Substitutions in a minibinder against a DUF6483 family protein from Eubacteriales

The target was a DUF6483 family protein from Eubacteriales, possibly a single domain of it: MGLFYKQKQDKFLDFESLSGDDMIYIVLKKLVAEGKFNEGENFLFEEAKKNITPRVFNIGTWFYETLNEKEDEELLKANFTREEIEDGLKDFKKIFKAMNK

The starting minibinder was: DRSIRERIIEARRRAYRVIREEVSKKFPPGSPRFEASLRRYLEYFEIFLEYVVSEIPKRGPSEEELDRLFERVLELVLKLAQ

All structures and statements about binding here came from predictions of the interface, and none was tested by experiment.

The first mutant, Y44F, was predicted to diminish binding relative to the starting design. Either ring lay against the target's V27 and F43, and the binder even gained contacts elsewhere, from E55 to target F15 and from R68 to target E16. The contacts did not explain why losing the hydroxyl hurt.

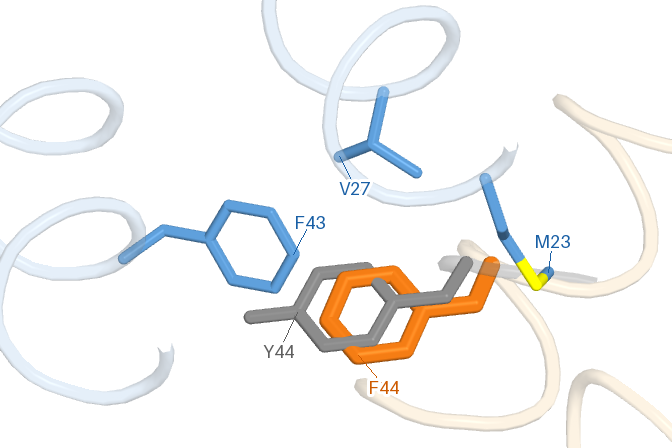
Y44F is shown beside target M23, V27 and F43, with the old side chain in gray, the new one in orange and target residues in blue. Each close-up shows one of several predicted models, with close polar atoms joined by dashes; the text counts only contacts that most of the models share.

The mutant carrying R68K and L80F was expected to be a weaker binder. R68 had no steady partner, whereas L80, on the binder's third helix, had rested against target M23 and E47. The mutant could not be placed reliably, so crowding by the larger ring was only a possibility.

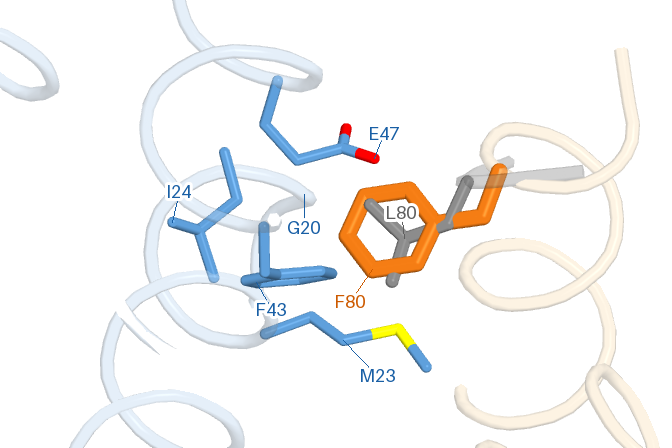
L80F is shown with target M23, I24, F43 and E47.

Together, I47H, F48W, Y51L and V52L were predicted to diminish binding sharply. On the binder's second helix, I47, F48 and Y51 had surrounded target I26, with I47 also reaching target V27 and K30, and F48 target M23. No dependable complex emerged, perhaps because so much of this hydrophobic face was reshaped at once.

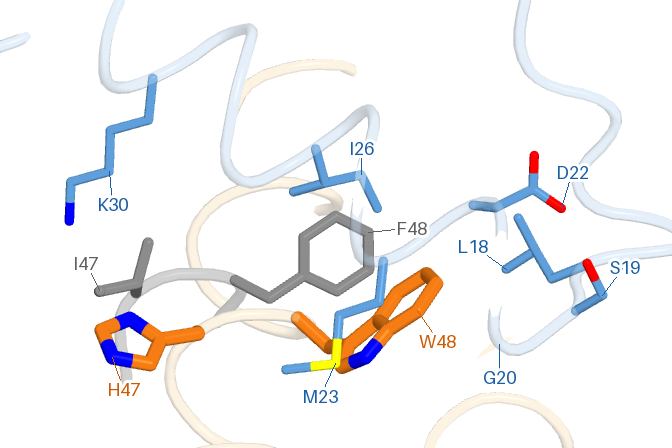
F48W and I47H appear near target L18, M23, I26 and K30.

Pairing I47M with L69R gave what was expected to be a much weaker binder, with no trustworthy placement. A flexible methionine replaced the branched side chain against target I26, V27 and K30, and a charged arginine replaced the leucine on target F15. Either could have spoiled the nonpolar packing.

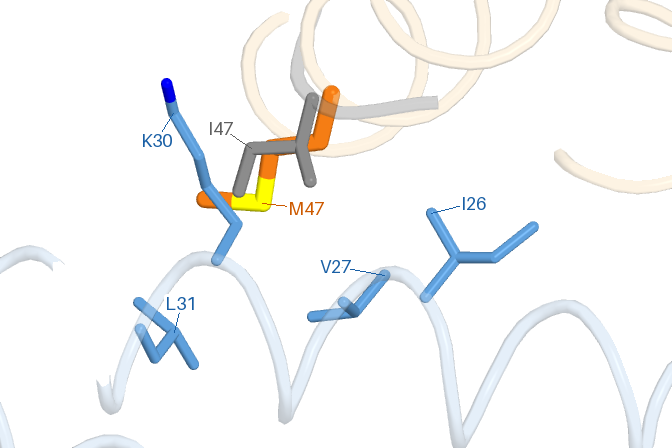
I47M is drawn with target I26, V27, K30 and L31.

A11K, Y51F, E55Q and L80A were jointly predicted to boost binding, and this mutant replaced the starting design as the incumbent. Position 11 stayed off the interface, and F51 kept the tyrosine's contact with target I26. E55 had only grazed target F12, while the neutral Q55 settled against target L13. A80 retained a backbone hydrogen bond to target K50 but gave up the leucine's packing on target M23 and E47, and binder V77 also left M23. That packing was apparently dispensable, though no single substitution could be credited.

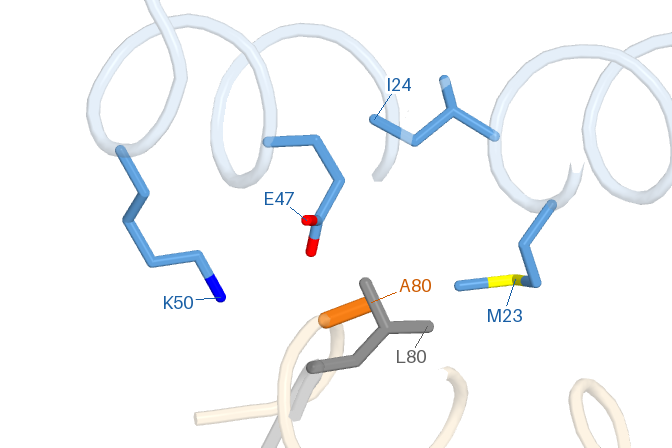
L80A is shown with target M23, I24, E47 and K50.

Adding I56V was predicted to boost binding further, and it was carried forward. In the binder loop after the second helix, isoleucine had touched target F12, while the shorter valine had no steady contact in this model. Elsewhere, binder Y41 gained a hydrogen bond to target E46. The benefit may have come from a small change in how the binder sat.

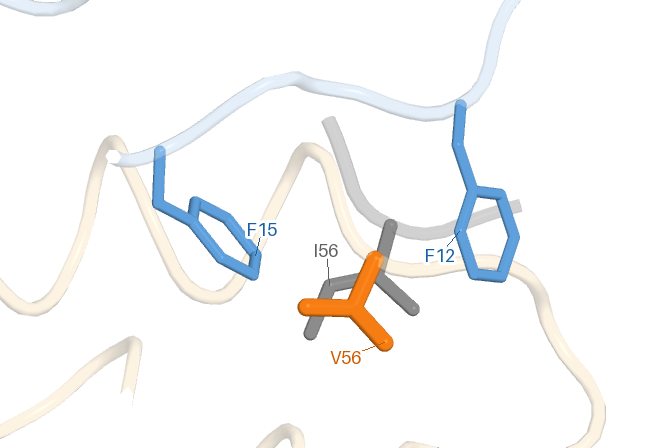
I56V appears beside target F12 and F15.

The combination of F51R, V52L, R72K and A80G was expected to be a far weaker binder than the incumbent. There, F51 had contacted target Y5 and I26, and V52 target F15, while R72 lay along target F15 and L18 and hydrogen-bonded to the latter's backbone. The mutant had no reliable pose. A charge on the hydrophobic face, the loss of arginine's guanidinium group and a helix-loosening glycine were all plausible causes.

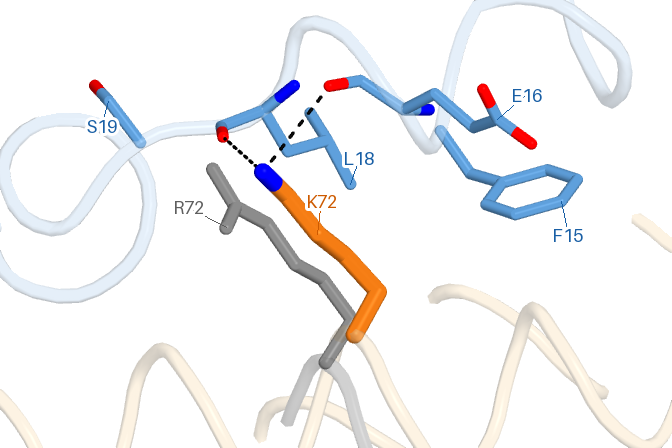
R72K is drawn with target F15, E16, L18 and S19.

On its own, V23A was predicted to diminish binding. Neither side chain at this first-helix position held a target contact, but the hydrogen bond from binder Y41 to target E46 disappeared. The smaller residue may have given less support to the helices facing the target.

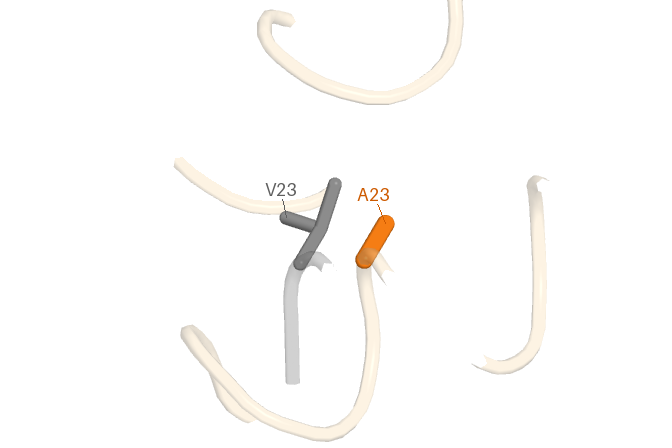
V23A is shown with no target residue near enough to draw.

With F48L, R68V, L69V and R72A, the design was expected to be a much weaker binder. Each substitution shortened an interface side chain: F48 had covered target L18, M23 and I26, R68 had formed a salt bridge with target E16, and L69 and R72 had both met target F15. Removing so much surface probably explained why no convincing complex formed in the model.

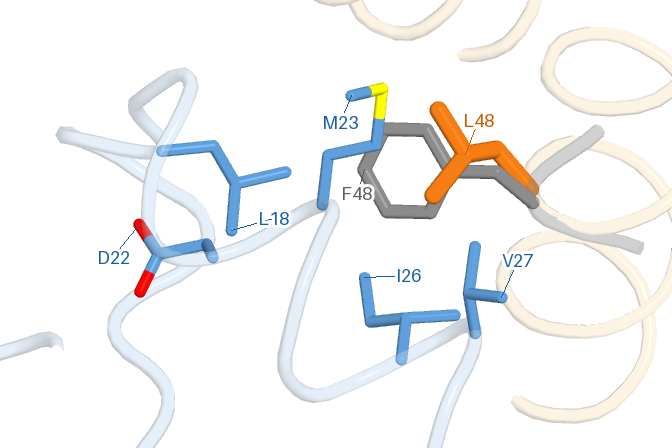
F48L appears among target L18, D22, M23, I26 and V27.

R40E, Y41T, E43F and R72I were predicted to diminish binding greatly, leaving the binder's position uncertain. R40 and Y41 had held target E46 through a salt bridge and a hydrogen bond, so a glutamate at 40 may have been repelled. E43F removed the charge that paired with target K36, and isoleucine at 72 had no side-chain donor for the backbone of target L18. These effects could not be separated.

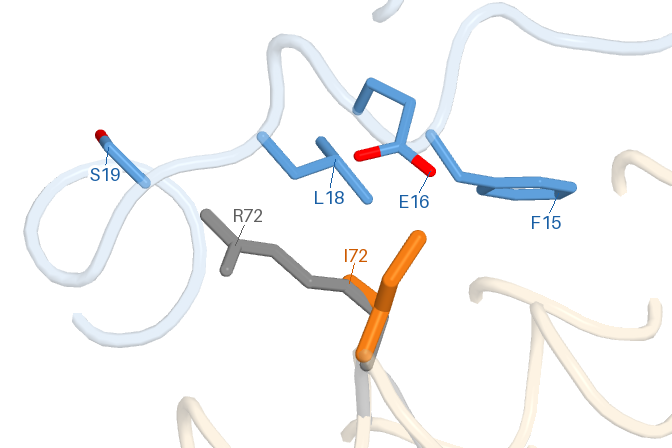
R72I is shown with target F15, E16, L18 and S19.

The mutant with E43D, R68Y, R72K and L76I was expected to be a weaker binder. The shorter D43 lost the salt bridge to target K36, and Y68 traded the one to target E16 for packing on that residue and its neighbor F15. K72 still touched target L18 but lost the backbone hydrogen bond and the contact with target F15. I76 added target M23 to the leucine's partners, L18 and S19, while binder Y41 let go of target E46. The lost polar interactions seemed to outweigh the added packing.

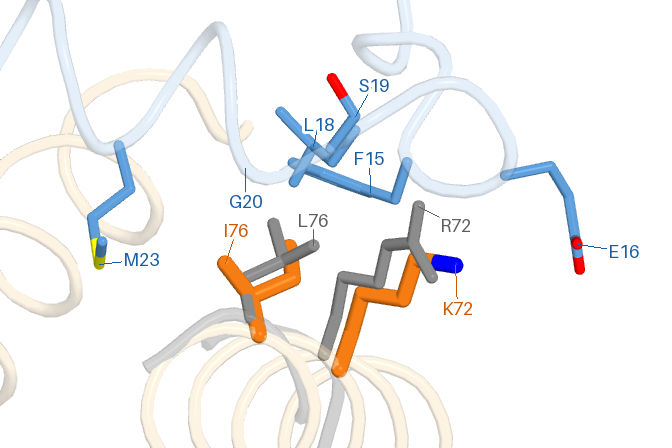
L76I and R72K are drawn with target F15, L18, S19 and M23.

Making R40M, F48K, E65Y and K79F at once was predicted to diminish binding severely. R40 had paired with target E46, E65 had leaned on target F12, and K79 had only brushed target K50. F48K put a charge where a ring had met target L18, M23 and I26, which made it a likely contributor, but there was no credible pose in which to check this.

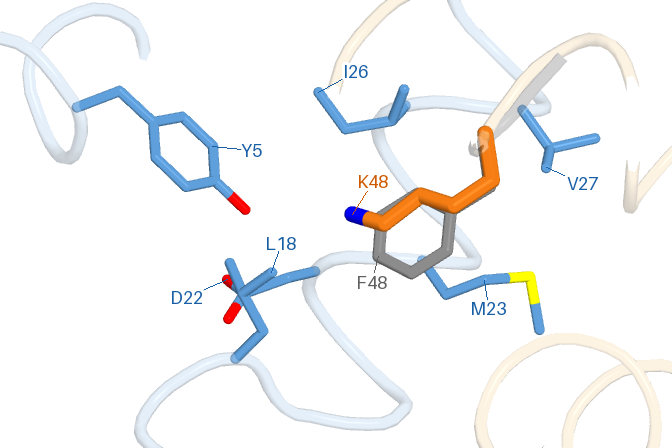
F48K, with the mutant laid onto the earlier design's pose, is shown near target L18, D22, M23 and I26.

The single mutant F48Y was expected to be a far weaker binder. Tyrosine kept the contacts with target M23 and I26 but lost target L18. Since only a hydroxyl had been added, this largely nonpolar site appeared to have little tolerance for extra length or polarity at the tip of the ring.

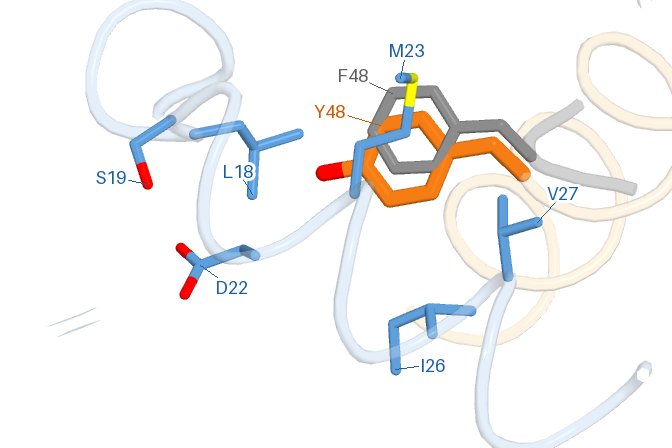
F48Y appears with target L18, D22, M23 and I26.

R2K with L76I was predicted to boost binding, and both entered the incumbent. Position 2 had no steady target contact before or after. The β-branched I76 again reached target M23 as well as L18 and S19. Binder F48 gained target D22 and binder V52 gained target L18, although the hydrogen bond from Y41 to target E46 was lost. Closer packing around I76 was the likelier explanation, but neither substitution was tested alone.

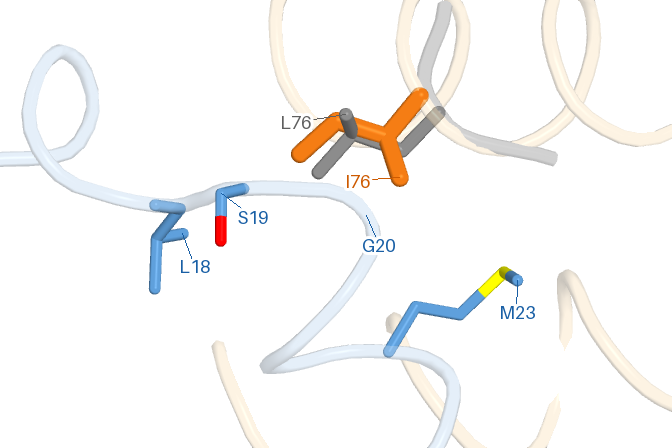
L76I is shown with target L18, S19, G20 and M23.

K58L was predicted to leave binding about the same and was not kept. Neither lysine nor leucine at this binder loop position engaged the target, so the added hydrophobic surface presumably had nothing to work on.

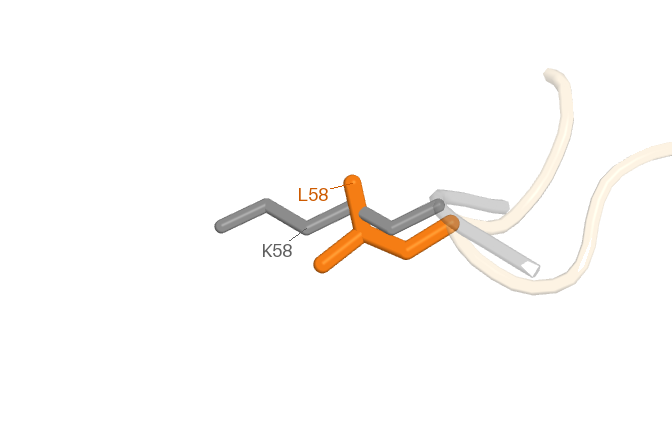
K58L is drawn without target residues, as none lay close enough.

The charge reversal E43K was expected to make neither a stronger nor a weaker binder, and the incumbent stood. E43 had formed a salt bridge with target K36 while sitting near the target's acidic E34 and E39. K43 paired with target E39 but sat near target K36, apparently exchanging one mix of attraction and repulsion for another. Binder V56, P61 and E65, which all touched target F12 in the incumbent, lost those contacts.

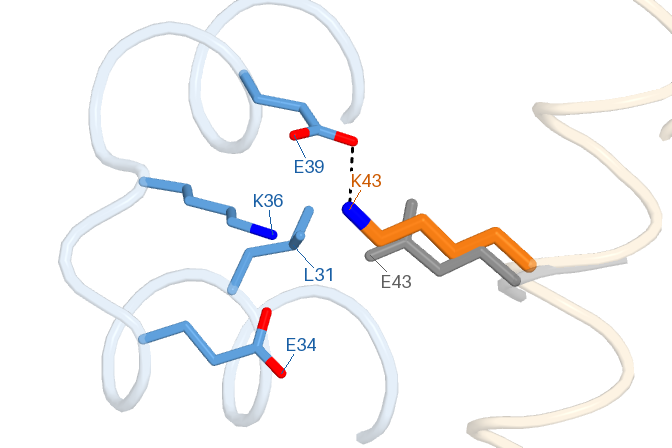
E43K appears beside target L31, E34, K36 and E39.

When A15G accompanied E43K, the pair was predicted to diminish binding. K43 made the same exchange of charged partners, and target F15 gained binder R68 but lost binder V52. Because E43K alone had been neutral, the decline pointed to A15G. That position had no steady target contact, so glycine may have acted by destabilizing the binder's first helix.

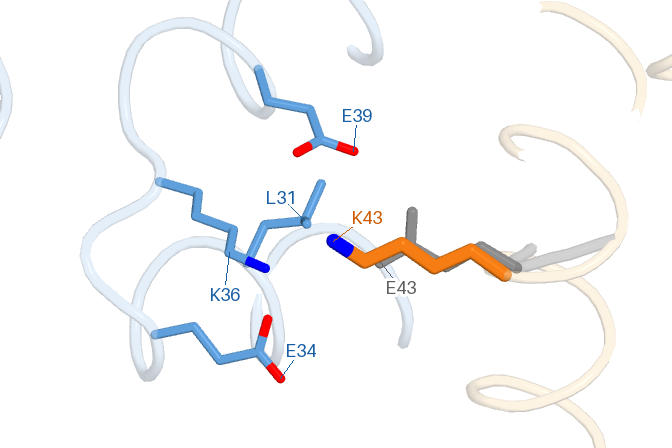
E43K in this mutant is shown with target L31, E34, K36 and E39.

F48T was expected to yield a weaker binder. Phenylalanine had fitted against target L18, D22, M23 and I26, whereas the small threonine only skimmed target M23, I26 and V27. Binder P61 also lost target F12, and binder R72 lost target F15. The penalty was milder than for tyrosine, suggesting that underfilling the site cost less than extending the ring, though the two were made on different incumbents.

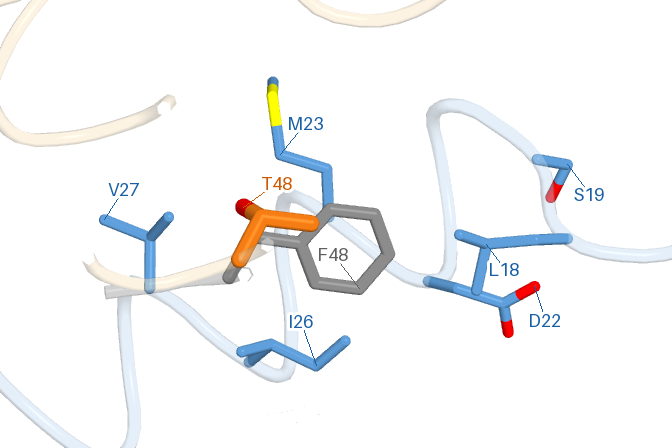
F48T is drawn among target L18, D22, M23, I26 and V27.

Y44F combined with E65G was predicted to diminish binding markedly. F44 again kept the contacts with target V27 and F43. G65 no longer reached target F12, nor did binder V56 and P61, and F48 lost target D22. Y44F had already been unfavorable alone, and a glycine in the third helix probably added to the cost.

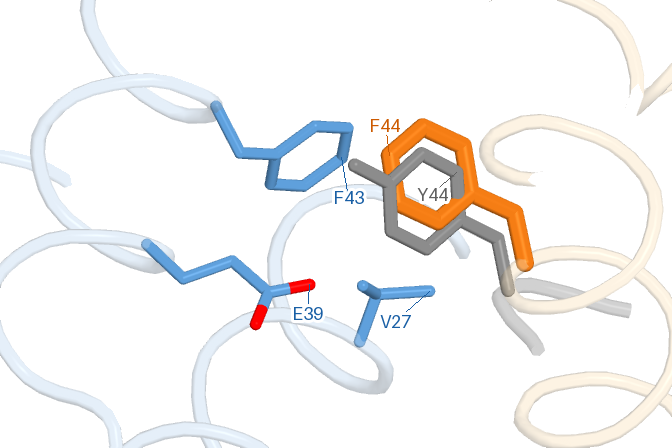
Y44F is shown with target V27, E39 and F43.

The best design overall carried R2K, A11K, Y51F, E55Q, I56V, L76I and L80A, and was expected to be a far stronger binder than the starting design, with a confidently modelled interface: DKSIRERIIEKRRRAYRVIREEVSKKFPPGSPRFEASLRRYLEYFEIFLEFVVSQVPKRGPSEEELDRLFERVLEIVLKAAQ

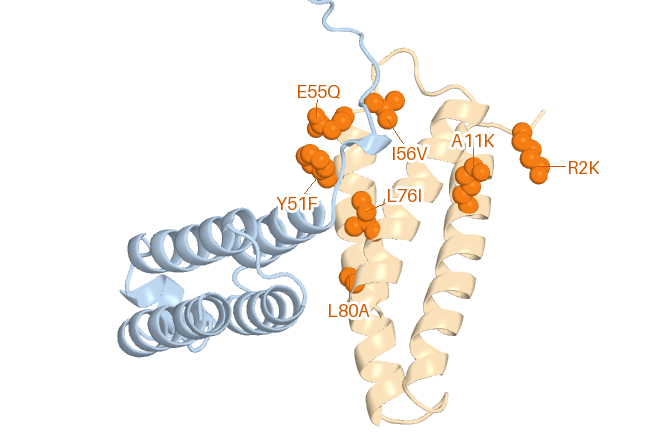
The whole final complex is shown with the target in pale blue, the binder in pale orange and the side chains that differ from the start as orange spheres.

The predictions favored a binder whose second and third helices covered the target's hydrophobic F15, L18, M23, I26 and V27. The clearest preferences on the binder were phenylalanine at 48, over tyrosine or threonine, and tyrosine over phenylalanine at 44. Nonpolar I47, F51, V52, L69 and I76 completed that face, and R72 supplied both packing and hydrogen bonds to the backbone of target F15 and L18, though the evidence for these came from combined substitutions. At the edges, Q55 met target L13, and V56, P57, P61 and E65 gathered around target F12. Alanine sufficed at 80, and either glutamate or lysine suited 43. The predictions disfavored mutants that put charge on the hydrophobic face, trimmed its central side chains, replaced R72 or introduced glycine into a helix, as well as shrinking binder V23 away from the interface.